Biochemist: The target is a HutD-family protein from Alphaproteobacteria: MQIFRYADRSPMPWKNGQGTTTEIAAAPAGAGLEDFDWRLSIARMEADAPFSAFPGILRTLSVIEGSGLTLAVEGERPVTLDQDSAPHRFAADRPAEGRLLDGPVSNLNIMTRRTSCTHMMRRVRFQGELQVSVTGTLLVLCHTGGIGIGGASLGPLDCALIEDTEKAALHCSAASTVFLIDIFRD

The starting design is a 69-residue minibinder: MKKEEFIEKAEEIVEKALEKGYSDIVANAFLNKIAPYAKKLKPDEDAEKFLEEIEKVDDEEEFKKLIGL

Modelled complex:
């Protein structure tokens, strides 16, 4: 099991100055924006902005802080997303823009290269014990509260990477929110 | 159906389940059950039939029974 601590990450400003992106984890190790198989990141949007296009990339976005945004992807109907919305899947290689509903937004993003892998993201609010199937690589990101897993503790925005097992048990003594992200290679 | 279409359909089922007021726990259990099929390059006919069955359900107790809760 690998642990990615949010405190060890540095936000990277966008060229347009209208936000930042913090990479939580990516594969393979040392991959850049042109050659990752998958990338988990948090974007902070301070203003309405276009999304960068990523050739051959499938993306899922969840609002994790702020009032939300309207996402407009070329060729699709605009969707309004907030912290209660389900994670939203879209093609990251189409022109897209985000319009903030009211003030800054932070959003969680999983990106996968279609030729290498795909993903499935879910949010789970729980207290007590949660059993999760591990079918390939599983990313466990604590959103709120605190998550115990494999003798480790995850605080807000800490992430665990789990593979080579069939199950994981999560525990939280106080009500917590977790994002569970399956990565399926092939 | 292709892997991506299977995953998208499963995600739509979860979205509708949450809109109906089903718990995140029940939605997680559903995704635990379908995840082995989503790993395959091409899910088999049994997996596709299971999604079709689940889509028709409007009751949380019946939903739970189909996923083995």
């Amino acid at each position: 099991m690998q642990i990615f601590r949010y405190a060890d990450r540095s936000p990277m400003p966008w060229k347009n100055g209208q936000g930042t992106t913090t990479e939580i984890a990516a594969a393979p190790a040392g991959a850049g924006l042109e050659d990752f198989d998958w990338r988990l990141s948090i974007a902070r949007m301070e203003a309405d902005a276009p999304f960068s296009a990523f050739p051959g990339i499938l993306r899922t976005l969840s609002v994790i802080e702020g009032s939300g945004l309207t996402l407009a992807v070329e060729g699709e109907r605009p969707v309004t997303l907030d912290q209660d919305s389900a994670p939203h899947r879209f093609a990251a290689d189409r022109p897209a823009e985000g319009r903030l509903l009211d003030g800054p937004v932070s959003n969680l993003n999983i990106m996968t290269r279609r030729t290498s892998c795909t993903h499935m993201m879910r949010r789970v609010r729980f207290q007590g014990e949660l059993q999760v199937s591990v079918t390939g690589t599983l990313l466990v990101l604590c959103h709120t509260g605190g998550i115990g897993i494999g003798g480790a503790s995850l605080g807000p925005l800490d992430c665990a990477l789990i593979e080579d097992t069939e199950k994981a048990a999560l525990h939280c003594s106080a009500a917590s929110t977790v994002f569970l992200i399956d990565i399926f290679r092939d | 159906m292709k892997k991506e279409e299977f995953i998208e359909k499963a995600e739509e089922i979860v979205e509708k389940a949450l809109e109906k007021g089903y718990s995140d726990i029940v939605a997680n259990a559903f995704l635990n059950k379908i995840a082995p099929y989503a790993k395959k390059l091409k899910p088999d006919e049994d997996a596709e039939k299971f999604l079709e069955e689940i889509e028709k359900v409007d009751d949380e107790e019946e939903f739970k029974k189909l996923i083995g809760l």

How does it sit?

Structural biologist: Two helices lie against a site made mostly of strands. Helix 1 meets target R89, T118 and M120, while helix 2 runs from target R125 past R122 and S133 to F184. The structures are modeled, so every effect on binding is a prediction, not a measurement.

Biochemist: What happens with D24->N and L31->F together in the binder's helix 2?

Structural biologist: D24 rests against target V124 and R125, hydrogen-bonding to the R125 backbone, and L31 lies on target M120 and R122. The pair is predicted to diminish binding sharply. F31 keeps both partners, but N24 retains only V124. Losing R125 may matter, though this variant cannot separate the changes.

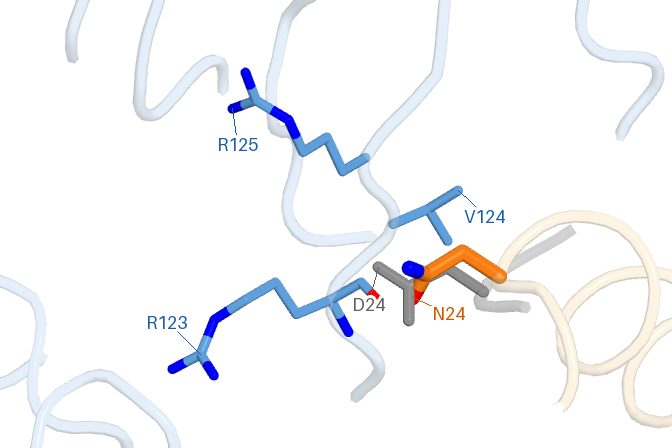
D24->N near target R123, V124 and R125, with the old side chain gray, the new one orange and target residues blue. Throughout, dashed lines are the polar contacts of just the one model drawn; a bond that most other predictions lack is treated as absent in the text.

Biochemist: And E4->D in helix 1?

Structural biologist: E4 forms a salt bridge with target R89 and both touches and hydrogen-bonds to target T118. Predicted binding is about the same, so the parent stays. The shorter acid keeps only the hydrogen bond, suggesting that this salt bridge contributes little.

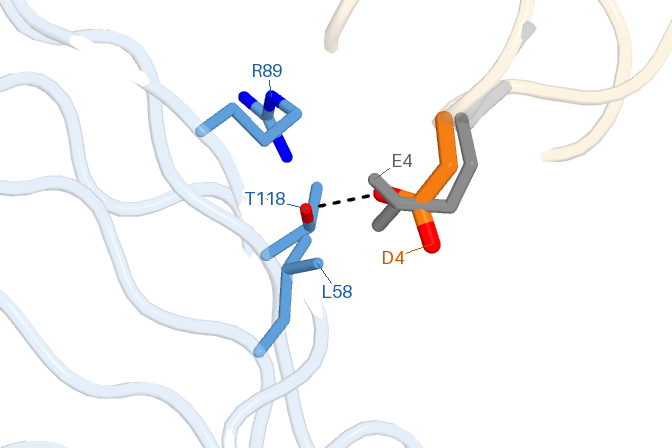
E4->D with target L58, R89 and T118.

Biochemist: What about A35->K in helix 2?

Structural biologist: A35 sits against target T135. This change is predicted to boost binding, and the variant becomes the parent. K35 makes a salt bridge to target D182, lies against F184 and hydrogen-bonds to the S133 backbone. Lysine's long hydrocarbon stem and charged tip probably reach partners that alanine cannot.

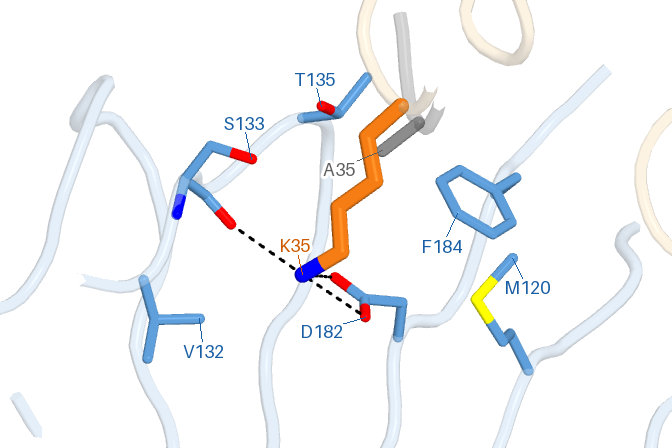
A35->K among target S133, T135, D182 and F184.

Biochemist: How does D24->G fare on that parent?

Structural biologist: Here D24 touches target V124 and holds R125 through a salt bridge and a hydrogen bond to its backbone. Binding is predicted to diminish greatly. Glycine hardly reaches either residue, so the likely cost is a lost anchor, perhaps compounded by glycine's tendency to loosen helices.

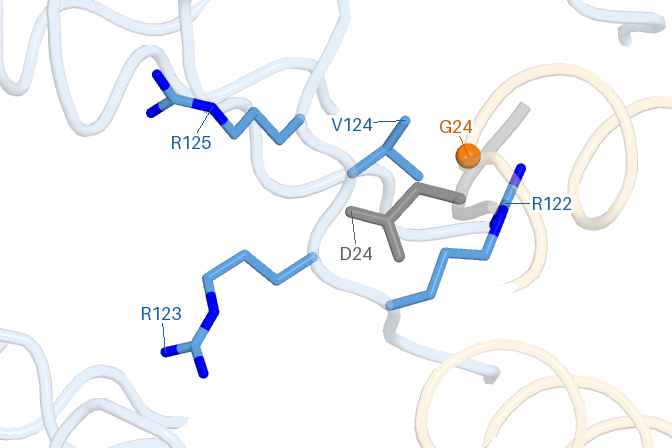
D24->G beside target R122, V124 and R125.

Biochemist: And I7->M combined with D24->R?

Structural biologist: I7, in helix 1, nestles against target M120 and F184, while D24 holds V124 and R125. Together the changes are predicted to diminish binding severely. The variant cannot be placed reliably, so its contacts are unknown. Repulsion between arginines is plausible, but the methionine could also contribute.

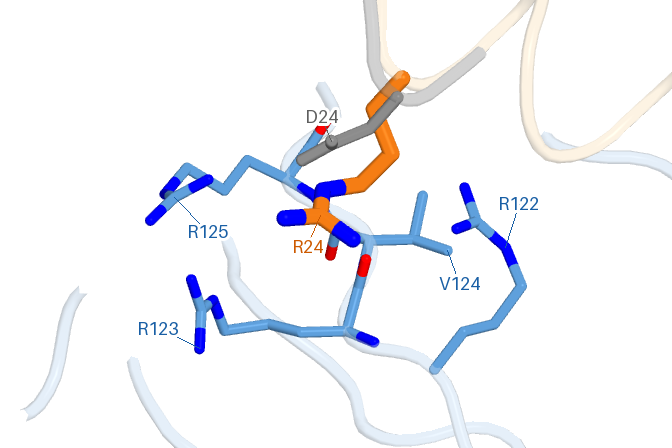
D24->R near target R122, V124 and R125, with the variant overlaid on the parent's pose.

Biochemist: What does L31->E do?

Structural biologist: L31 covers target M120 and R122. Glutamate is predicted to diminish binding by a wide margin, although it keeps both contacts and adds a salt bridge to R122. The position probably needs a nonpolar side chain, since an ion pair may not repay the cost of pulling a charge out of water beside methionine.

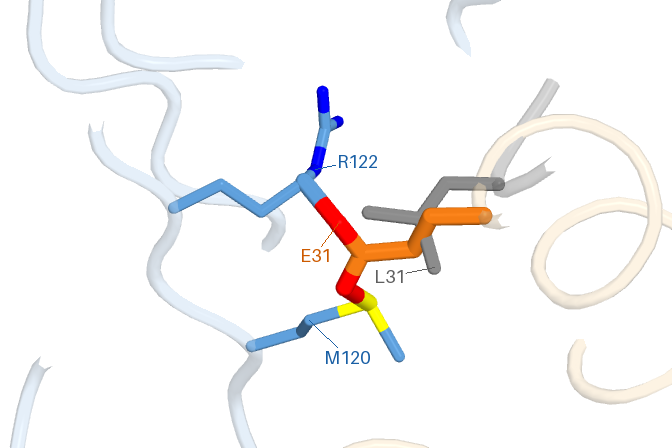
L31->E against target M120 and R122.

Biochemist: What about reversing a charge in helix 1, with E15->K?

Structural biologist: E15 touches A86 in a target loop. The prediction is essentially unchanged, and the parent keeps E15. Lysine touches A86 too, so that contact seems indifferent to charge.

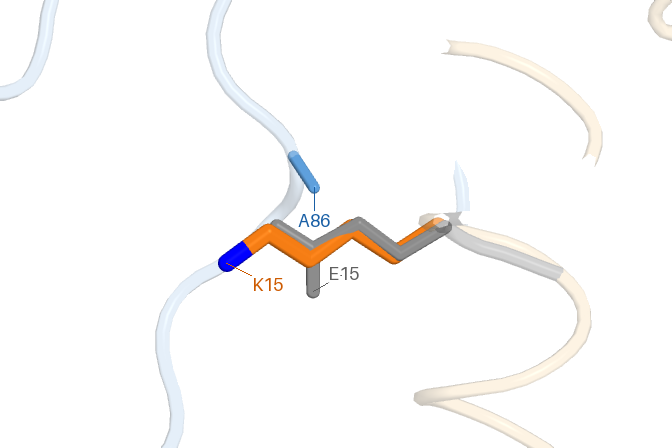
E15->K next to target A86.

Biochemist: And N28->P in helix 2?

Structural biologist: N28 contacts target L130 and hydrogen-bonds to the Q131 backbone. Proline is predicted to diminish binding steeply. It touches target V124 and L130 but lacks the hydrogen bond, and binder D24 loses its hold on V124 and the R125 backbone. Proline may distort the helix and so disturb that nearby anchor.

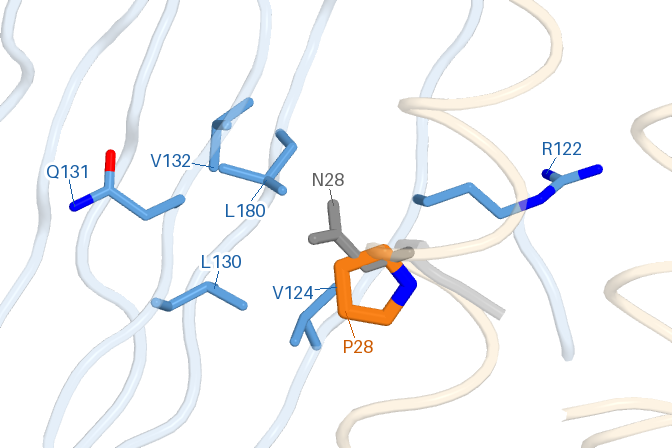
N28->P among target V124, L130 and Q131.

Biochemist: How do V14->S and P36->K do together?

Structural biologist: V14 in helix 1 only grazes target R122, as P36 in helix 2 does target T135. The combination is predicted to diminish binding heavily, and no dependable bound arrangement emerges. Such faint original contacts do not explain that. Either change might affect the binder's own fold.

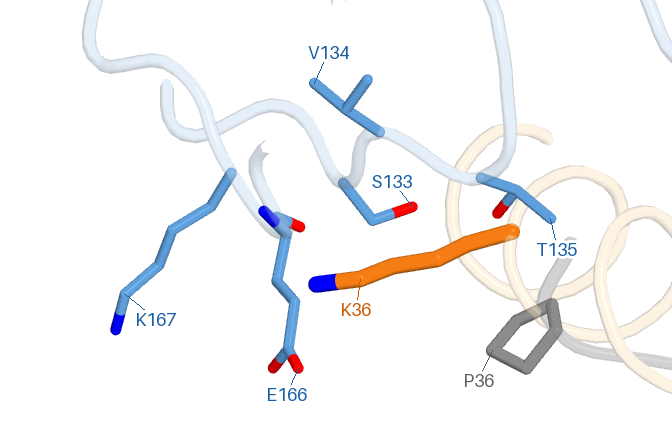
P36->K near target S133, V134 and T135, with the variant superimposed on the parent's pose.

Biochemist: What about V14->I alone?

Structural biologist: V14 is just within reach of target R122. Predicted binding holds roughly steady, so valine stays. The larger isoleucine does settle against R122, but the added contact apparently counts for little.

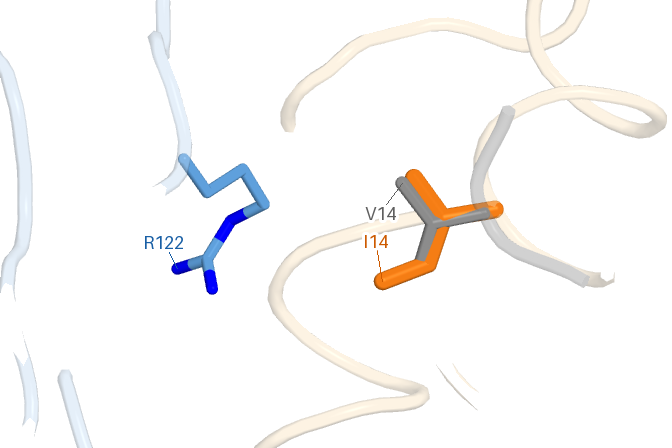
V14->I beside target R122.

Biochemist: And L41->R, in the loop after helix 2?

Structural biologist: L41 leans on target D186. Arginine is predicted to boost binding and is carried forward alongside K35. R41 only brushes D186, while binder K35 gains contact with target M120. Longer-range charge attraction or a small shift in seating might help, but the contacts give no firm explanation.

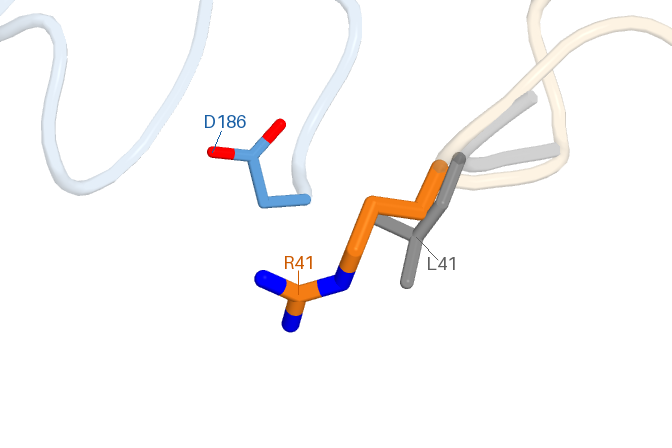
L41->R near target D186.

Biochemist: What comes of E11->I in helix 1?

Structural biologist: E11 forms a salt bridge with target R89 and touches M120. This variant is predicted to diminish binding. Isoleucine contacts both but cannot pair with the charge, which suggests that this salt bridge is useful.

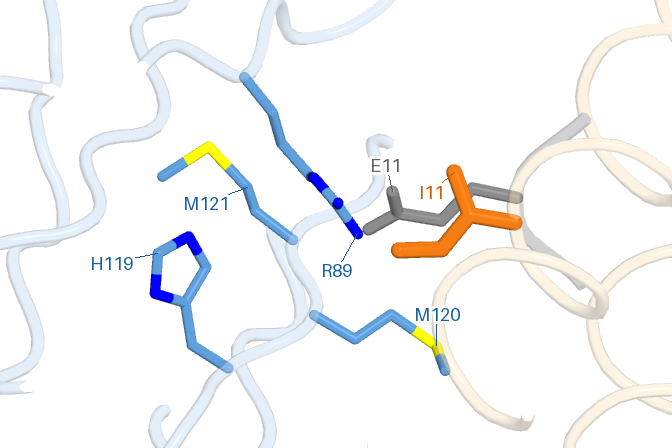
E11->I with target R89 and M120.

Biochemist: And D24->K?

Structural biologist: In this parent, D24 has salt bridges and backbone-mediated hydrogen bonds with target R122 and R125, and it touches V124. With lysine, binding is predicted to diminish drastically. K24 merely skims target R125 and F126. Every replacement at position 24 removes the negative charge, consistent with those arginines favoring an acid.

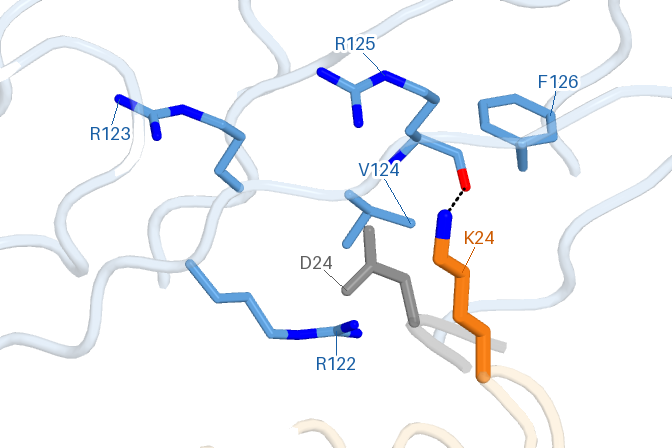
D24->K near target R122, R125 and F126.

Biochemist: What about A27->I in helix 2?

Structural biologist: A27 has only glancing contact with target R122. The change is predicted to diminish binding. I27 finds no stable partner, and binder K3, E15 and K35 lose contact with target T118, A86 and M120, respectively. The added bulk may shift how the helices sit.

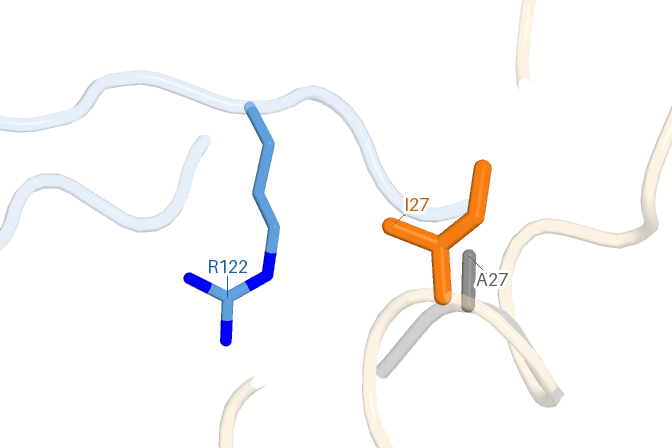
A27->I beside target R122.

Biochemist: And A38->L with K42->N?

Structural biologist: A38 in helix 2 rests on target F184, while K42 in the loop has no lasting target contact. The pair is predicted to boost binding, and both are kept. L38 still meets F184, and N42 has no steady partner either. Leucine may cover the aromatic ring better, but neither change can be credited alone.

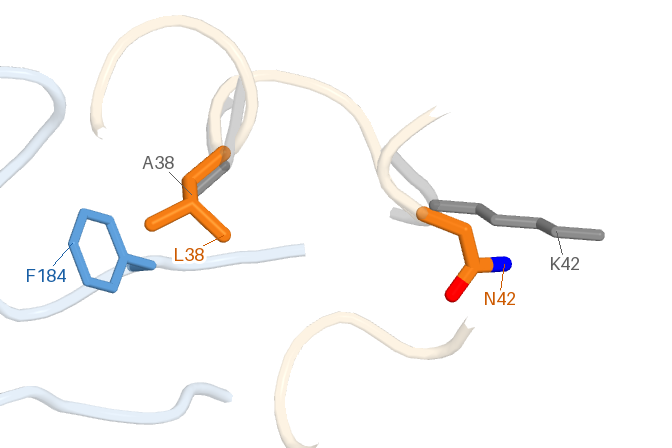
A38->L and K42->N with target F184.

Biochemist: Which design comes out best overall?

Structural biologist: The one carrying A35->K, A38->L, L41->R and K42->N, a combination predicted to boost binding greatly over the start, with a confidently modeled interface: MKKEEFIEKAEEIVEKALEKGYSDIVANAFLNKIKPYLKKRNPDEDAEKFLEEIEKVDDEEEFKKLIGL

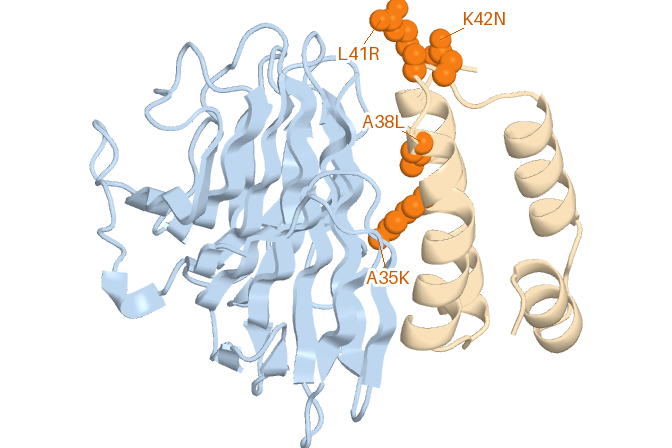
The whole final complex, with the target pale blue, the binder pale orange and side chains that differ from the start as orange spheres.

Biochemist: So what does this target want from a binder?

Structural biologist: The predictions favor a nonpolar center with polar anchors around it. Binder I7, L31 and L38 cover target M120 and F184. Acids at binder positions 24 and 11 face target R122 and R125, and R89, respectively, while lysine at binder position 35 reaches target D182. Binder N28 and N32 offer amides to the target's strand backbone around Q131 and S133, and arginine is preferred to leucine at binder position 41. Binder positions 4, 14 and 15 tolerate the single changes tried.

The predictions argue most strongly against removing the binder's acid at 24, putting an acid at 31 or placing proline at 28. They also disfavor isoleucine in place of the acid at 11 or the small alanine at 27.